# Side-chain replacements in a minibinder against an Aeromonas acyltransferase

The target is an acyltransferase from Aeromonas.

Target sequence: MNKIRLWLRNKIYCQPGNEINISGRVRVRRCKISLKGHGCSLTLHPDVNLRGVNIEIDGINCHINIGANTVVGENTYLSCRERDISLTIGDYCMFSRNVKVMTSDGHDIIRSGERMNYAKNITIGNKVWLADGVVVLKGGDIGDGCVIGINSVVTNKVQGNTVAVGCPAREVSKNVSWRKELTY

Starting minibinder sequence: LSEEDLESLFTLFEAQGMTEEEFVEELVREGLVPPTPEAREKVLESLERFLENPERYRERFERSR

Predicted starting complex, target first:
Amino acid sequence: MNKIRLWLRNKIYCQPGNEINISGRVRVRRCKISLKGHGCSLTLHPDVNLRGVNIEIDGINCHINIGANTVVGENTYLSCRERDISLTIGDYCMFSRNVKVMTSDGHDIIRSGERMNYAKNITIGNKVWLADGVVVLKGGDIGDGCVIGINSVVTNKVQGNTVAVGCPAREVSKNVSWRKELTY
Amino acid sequence: LSEEDLESLFTLFEAQGMTEEEFVEELVREGLVPPTPEAREKVLESLERFLENPERYRERFERSR
Repeated sequence: MNKIRLWLRNKIYCQPGNEINISGRVRVRRCKISLKGHGCSLTLHPDVNLRGVNIEIDGINCHINIGANTVVGENTYLSCRERDISLTIGDYCMFSRNVKVMTSDGHDIIRSGERMNYAKNITIGNKVWLADGVVVLKGGDIGDGCVIGINSVVTNKVQGNTVAVGCPAREVSKNVSWRKELTY
Repeated sequence: LSEEDLESLFTLFEAQGMTEEEFVEELVREGLVPPTPEAREKVLESLERFLENPERYRERFERSR
């Protein structure tokens, strides 16, 4: 997909000084995509499939990377803000609907005169399944092959090949895998 | 092309560092603008108006769903 077709199929604002990089063929439609600030980027790898996704990058040197063959569903929100922050999503992931992944809280929390809630990177590995309504907050670090259960909130590290659920999400099963094919 | 579609494409022009003529020719190459002098000039006039007040589009984008 070339950039003209991308802009026509989606609602896009890319402030000068930022870039959208497409590596190979992608399927991106009905998304709202905003890049503001300086030195920021959105990178889409081959066969990425986004439908009805809201993406916001706003800051200095902030980057979202979405790995090859990853599919993201309707009403999902991806946000990467502040300074020198990355939101990295691996290959072959499946994000269901209404997922939220946010590197920043959006407002300052002050303790003893100092801000305590700076943005943190988010890393989501390969072959990760995020069920409907999952939230991944700043500092989330999900290992390869994980399944995060419906409406769960990830705030820190989840070991690879586990199922995690809850708010905050906790491991409930180990040594798992999952398949993209519908059961019926 | 709707006017909203053209304004969206004008933000791509800003991001790419192209000349106005290069951008219009790319639209013609993609089959989005007829390859006539009249259609080319109409797009150029719209682009020049957009460039006089690009924050107007940004405000509309921020309010959009």

All structures and binding effects described here are computed predictions, not measurements.

## Binder helix 1 and the target helix

The first design combines S8G, L12V and E14N in binder helix 1 and comes out far behind the starting sequence in the prediction. Originally, binder Ser8 makes a backbone hydrogen bond with target Trp7, binder Leu12 lies against target Lys3, Ile4 and Trp7, and binder Glu14 grazes target Pro16. The variant cannot be placed reliably on the target. Glycine may loosen the helix and valine may reach less far, but their effects are not separated here. The starting sequence remains the incumbent, the best design so far.

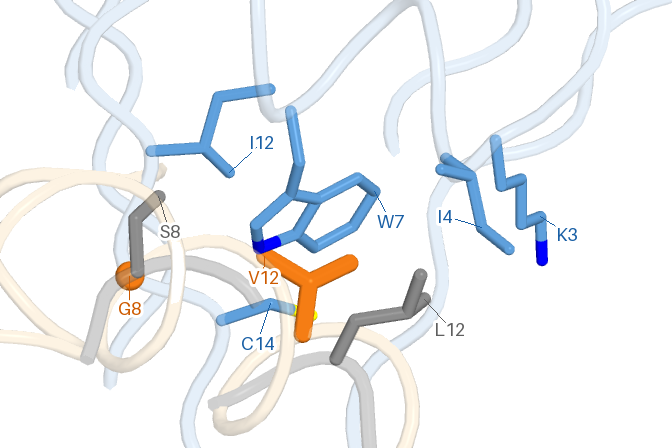
L12V and S8G are overlaid on the earlier pose near target Lys3, Ile4 and Trp7, with old side chains gray, new ones orange and target residues blue. The close-ups each come from a single predicted structure, whose polar contacts are dashed; the discussion ignores those that don't recur across predictions.

L12E alone also falls far behind. Binder Leu12 covers a largely nonpolar surface formed by target Ile4, Trp7 and the side chain of Lys3, and with glutamate no dependable binding mode emerges. Burying a carboxylate there probably costs more than the nearby lysine can repay.

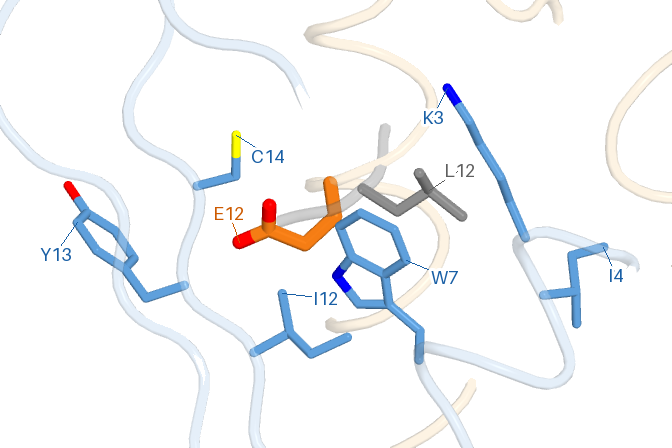
L12E is shown with target Lys3, Ile4, Trp7, Ile12, Tyr13 and Cys14.

## Binder helix 4 and the charged contacts

With F61Y, in helix 4, the design comes out far behind the incumbent. Binder Phe61 rests on the target's strands, among Lys11, Ile12, Tyr13, Lys32 and Ser34, and makes a backbone hydrogen bond with target Lys32. Tyrosine adds only a hydroxyl, yet the binder's placement becomes uncertain. The site may lack room for that group, or a partner to compensate for the water it must shed.

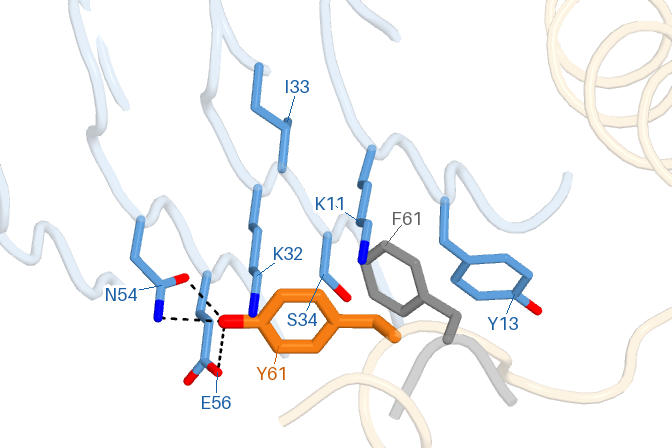
F61Y appears among target Lys11, Tyr13, Lys32, Ile33 and Ser34.

The prediction puts the combination of E30Q, E62T and R65D far behind. In helix 2, binder Glu30 forms a salt bridge with target Arg5 and a hydrogen bond with target Asn2. Binder Glu62 pairs with target Lys36, and binder Arg65 makes a backbone hydrogen bond with target Lys11. The variant yields no convincing complex. Removing the charges behind those salt bridges is a plausible cause, though no single replacement can be blamed.

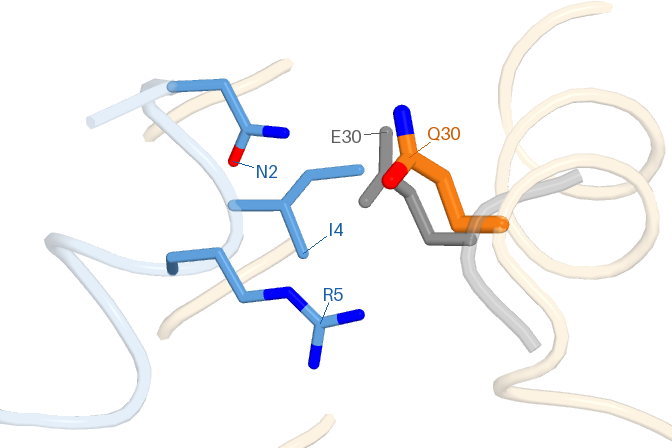
E30Q is superimposed on the earlier pose beside target Asn2, Ile4 and Arg5.

Y57M leaves the design far behind the incumbent. Binder Tyr57, in helix 4, lies against target Tyr13 and hydrogen-bonds to the backbone of target Ile12. Methionine offers neither an aromatic ring nor a hydroxyl, which may be why this design has no well-defined position on the target.

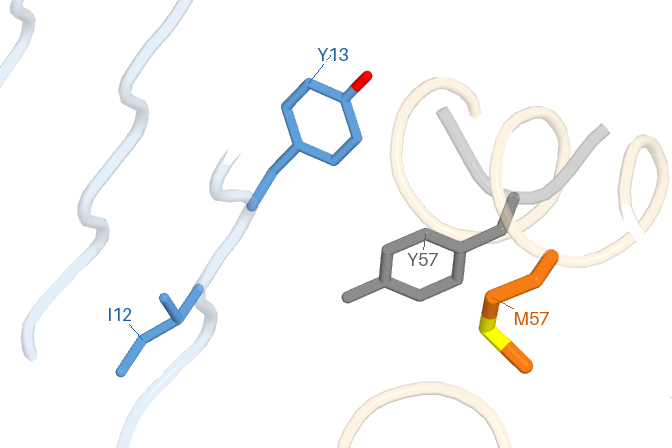
Y57M is shown next to target Ile12 and Tyr13.

A design carrying only E30G comes out far behind. Besides its polar bonds to target Asn2 and Arg5, binder Glu30 leans on target Ile4. Glycine removes the entire side chain, and the modelled complex becomes unreliable. Lost contacts and a more flexible helix 2 could both contribute.

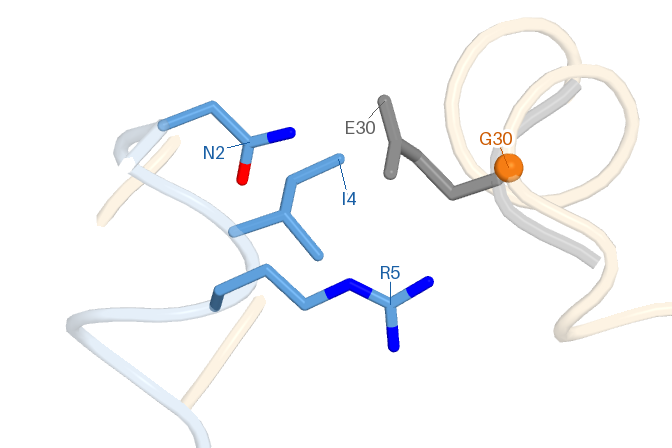
E30G is overlaid on the earlier pose with target Asn2, Ile4 and Arg5.

## Around target Ile4 and Trp7

L12M comes out ahead in the prediction and becomes the incumbent. Binder Met12 touches target Lys3, Ile4 and Trp7, just as leucine does. Elsewhere, binder Glu26 eases away from target Ile4, and binder Arg65 loses its backbone hydrogen bond with target Lys11. No new partner accounts for the gain, but the longer, unbranched methionine may conform better to the same nonpolar surface.

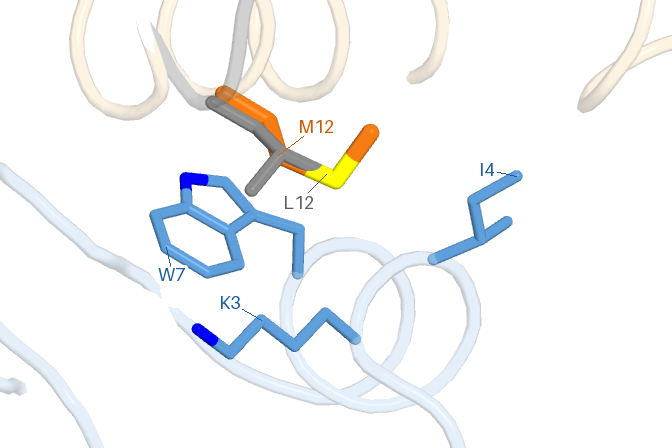
L12M is shown against target Lys3, Ile4 and Trp7.

Adding S8A puts the design far behind the new incumbent. Binder Ser8 hydrogen-bonds to the backbone of target Trp7. Alanine lacks the hydroxyl, although a backbone hydrogen bond with that tryptophan remains. On the next helix, binder Glu30 loses its hydrogen bond to target Asn2 and its salt bridge to target Arg5, suggesting that this small replacement shifts how the binder sits.

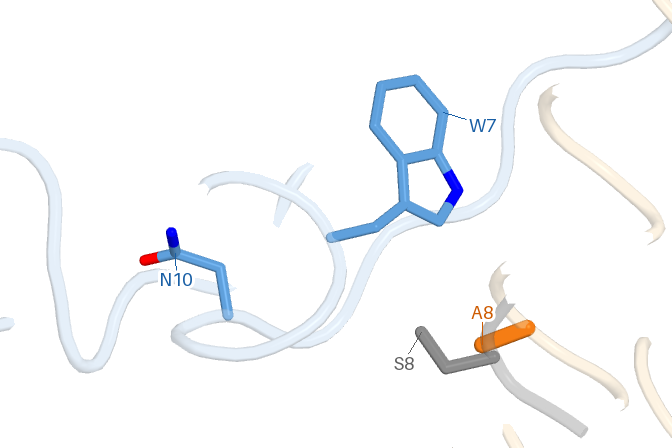
S8A appears beside target Trp7 and Asn10.

L27V, in helix 2, likewise finishes far behind. Binder Leu27 only brushes target Ile4, and valine keeps no consistent contact with the target. A close approach between the positive charges of binder Arg58 and target Lys36 also disappears. These changes do not explain so large a setback; valine may instead disturb the binder's own helix or internal packing.

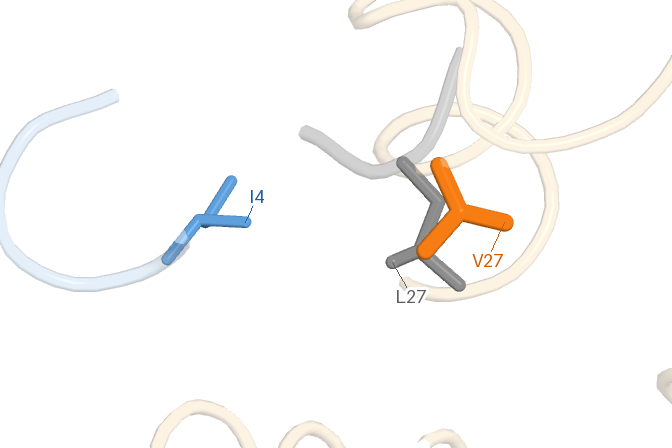
L27V is shown with target Ile4.

Together, D5E, S8A and T11N come out ahead, and all three are carried forward. Binder Glu5 keeps the contact that aspartate makes with target Leu8, and binder Ala8 has a backbone hydrogen bond with target Trp7. Binder Asn11 preserves threonine's hydrogen bond to target Trp7 while adding contact with target Tyr13 and a hydrogen bond to the backbone of target Cys14. Binder Tyr57 also gains packing against target Ile12.

An asparagine amide can both donate and accept hydrogen bonds, which may suit a position between the target's helix and strand. The gain nevertheless belongs to the set, since T11N is not tested alone. S8A, harmful by itself, is tolerated in this company.

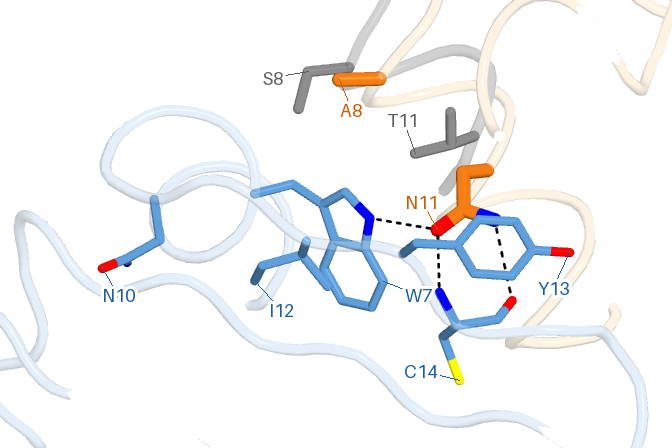
T11N and S8A are shown with target Trp7, Asn10, Ile12, Tyr13 and Cys14.

## The interface margins and binder Asn11

The E26V design lands far behind the incumbent. Binder Glu26 makes only glancing contact with target Ile4, yet with valine the prediction finds no trustworthy arrangement of the pair. That contact is too slight to explain the result. Valine's weaker preference for helices, or the loss of a surface charge, may matter more.

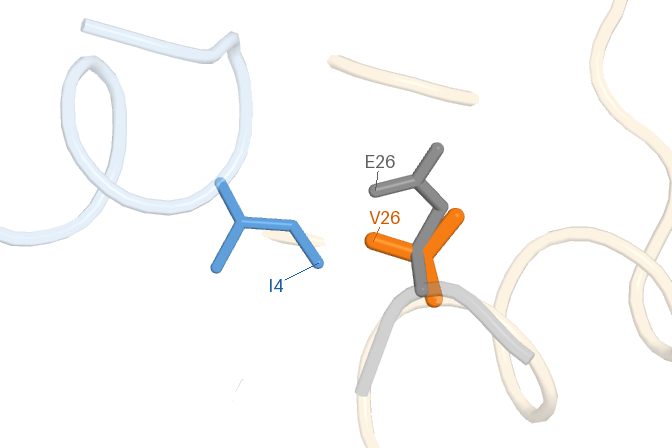
E26V is superimposed on the earlier pose near target Ile4.

Combining L1P, N11V and L32I sends the design far behind. In the incumbent, binder Leu1 rests on target Leu8, binder Leu32 skims target Ile4 and Leu8, and binder Asn11 links target Trp7, Tyr13 and Cys14. The variant has no reliable docking position. Valine's side chain cannot make asparagine's hydrogen bonds, a likely cost, but the two loop replacements may also contribute.

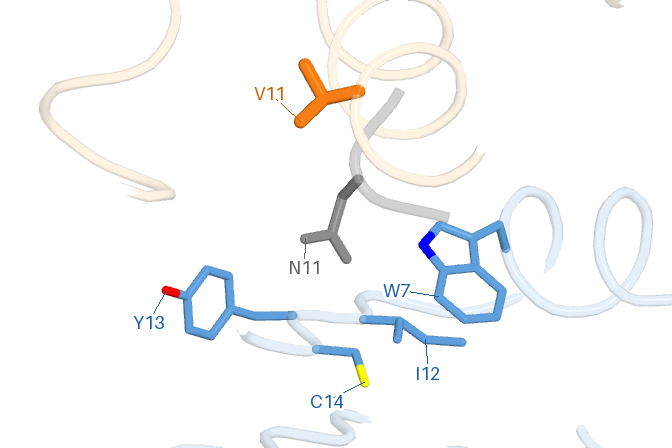
N11V appears with target Trp7, Ile12, Tyr13 and Cys14.

F13R, in helix 1, moves ahead in the prediction and joins the incumbent. Neither phenylalanine nor arginine at this position keeps contact with the target. Elsewhere, binder Arg58 comes to rest against target Lys36, while binder Tyr57 gives up its packing with target Ile12. The contacts offer no clear explanation, and the effect may be indirect, through the binder's own fold or surface.

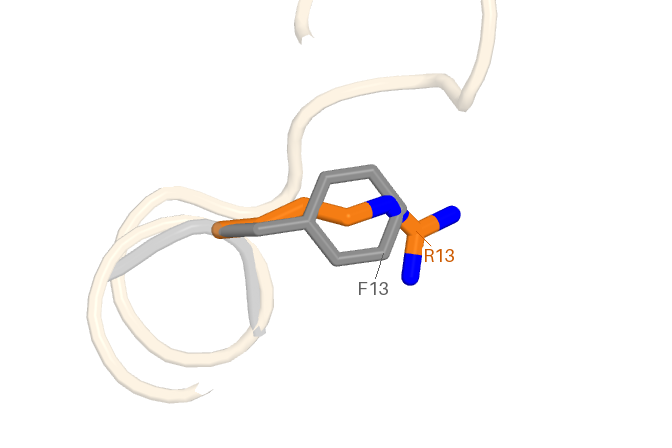
F13R is shown with no target residue close enough to be drawn.

## The target's Asn2 to Leu8 face and the binder termini

Reversing a charge with E30R leaves the design far behind. Binder Glu30 hydrogen-bonds to target Asn2, touches target Ile4 and pairs with target Arg5, whereas the arginine variant cannot be positioned with confidence. Repulsion from target Arg5 is plausible. Since glycine also falls behind here, as does glutamine in combination, the shared problem is probably loss of the carboxylate.

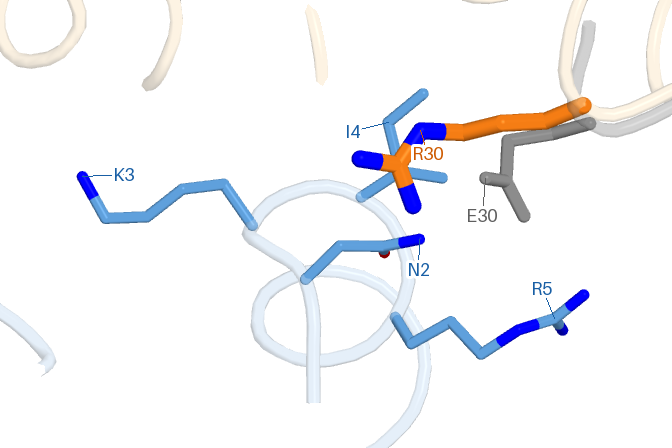
E30R is overlaid on the earlier pose beside target Asn2, Lys3, Ile4 and Arg5.

M12V comes out far behind in the prediction. Binder Met12 spans target Lys3, Ile4 and Trp7, while valine meets target Trp7 and Ile12 instead. Binder Leu9 and Gln16 gain contact with target Trp7, and binder Glu14 with target Pro16. However, binder Ala8 and Asn11 lose their hydrogen bonds with target Trp7, as does binder Gln16 with target Lys3. The short, branched valine appears to reseat helix 1, with new packing that does not make up for the losses.

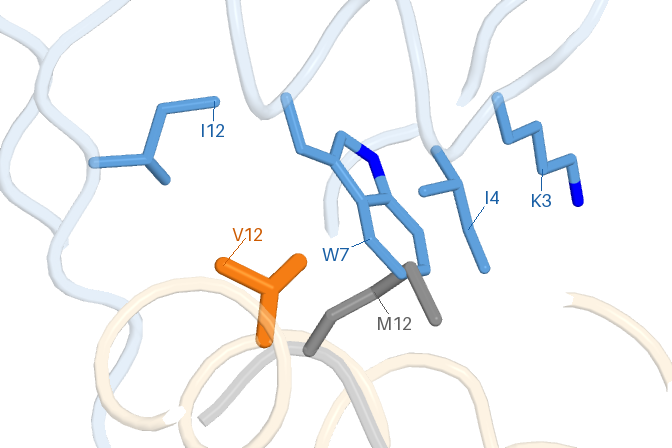
M12V is shown among target Lys3, Ile4, Trp7 and Ile12.

With L9E, the design trails the incumbent by a wide margin. Binder Leu9 sits against target Ile4 and Leu8, both aliphatic, and glutamate leaves no credible bound arrangement. As at binder position 12, the likely penalty is a charge placed on a hydrophobic patch.

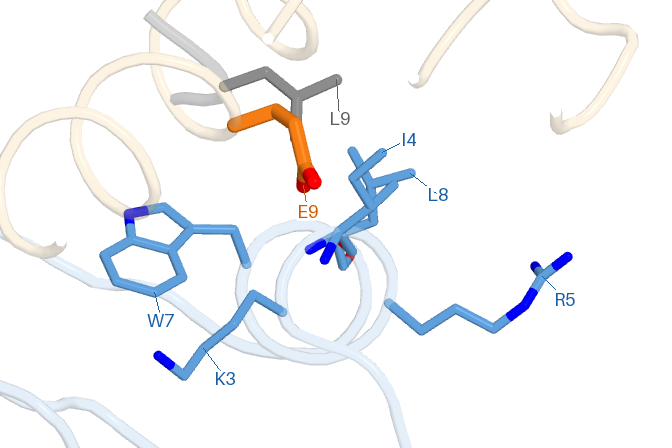
L9E is superimposed on the earlier pose with target Lys3, Ile4, Arg5, Trp7 and Leu8.

The design with L9M, S64Q and R65N comes out behind. Binder Met9 retains target Ile4 and Leu8 and adds Trp7, and binder Leu32 settles against target Leu8. At the other end, binder Gln64 loses serine's contact with target Lys11 and its backbone hydrogen bond with target Lys32. Binder Asn65 grazes target Gly106 and His107, whereas arginine grazes target Lys11 and Lys32.

Helix 4 changes too. Binder Phe61 switches its backbone hydrogen bond from target Lys32 to Lys36 and leaves target Ile33. Binder Glu62 loses its salt bridge with target Lys36, and binder Arg63 approaches the like-charged target Arg81. This rearrangement may outweigh any benefit of methionine, but the replacements are not tested separately.

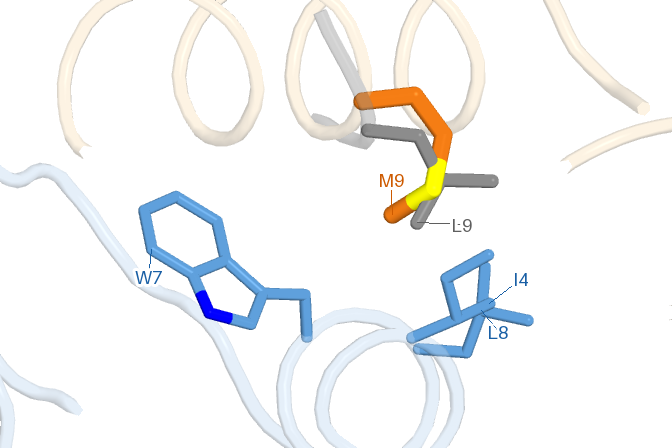
L9M appears against target Ile4, Trp7 and Leu8.

L1V comes out about level in the prediction, and the incumbent is retained. Binder Leu1 now has only a marginal contact with target Leu8, and valine has no lasting one, consistent with a terminal side chain that contributes little.

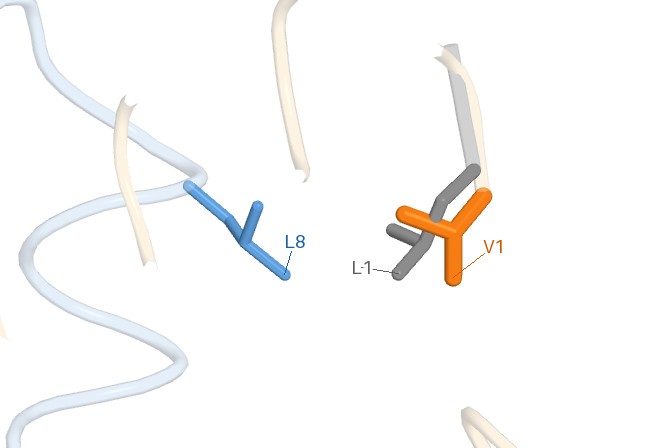
L1V is shown near target Leu8.

## The whole interface

The best design overall carries D5E, S8A, T11N, L12M and F13R. It comes out far ahead of the starting sequence in the prediction, and its interface is modelled with confidence.

Final minibinder sequence: LSEEELEALFNMREAQGMTEEEFVEELVREGLVPPTPEAREKVLESLERFLENPERYRERFERSR

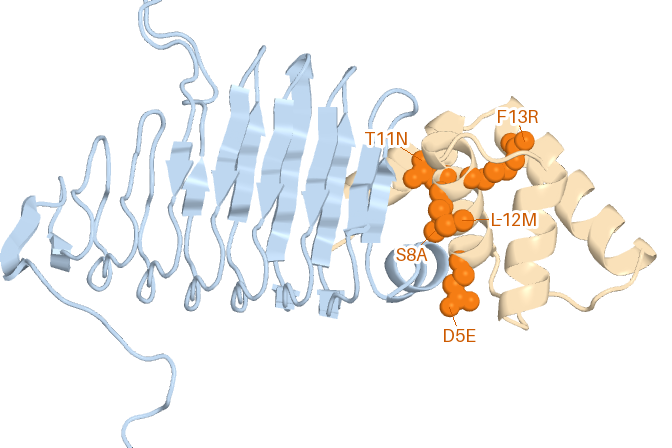
The whole final complex shows the target in pale blue and the binder in pale orange, with side chains that differ from the start as orange spheres.

Against the target helix bearing Lys3, Ile4, Trp7 and Leu8, the predictions favor nonpolar side chains with enough reach: leucine at binder position 9 and methionine at 12. They disfavor glutamate at either position and valine at 12. Nearby, they favor binder Glu30 facing target Asn2 and Arg5, over glycine or arginine. Binder Asn11, which connects target Trp7 with Tyr13 and Cys14, is favored as a set with binder Glu5 and Ala8, while S8A alone is disfavored.

On the target's strands, the predictions favor keeping binder Tyr57, with its ring and hydroxyl, and binder Phe61, with no hydroxyl added. Keeping binder Glu62 opposite target Lys36 and binder Ser64 beside target Lys11 and Lys32 is also supported, though only by combined replacements. Away from the main contacts, the predictions favor arginine over phenylalanine at binder position 13 and disfavor valine at 26 or 27, so a residue with little target contact is not necessarily free to change.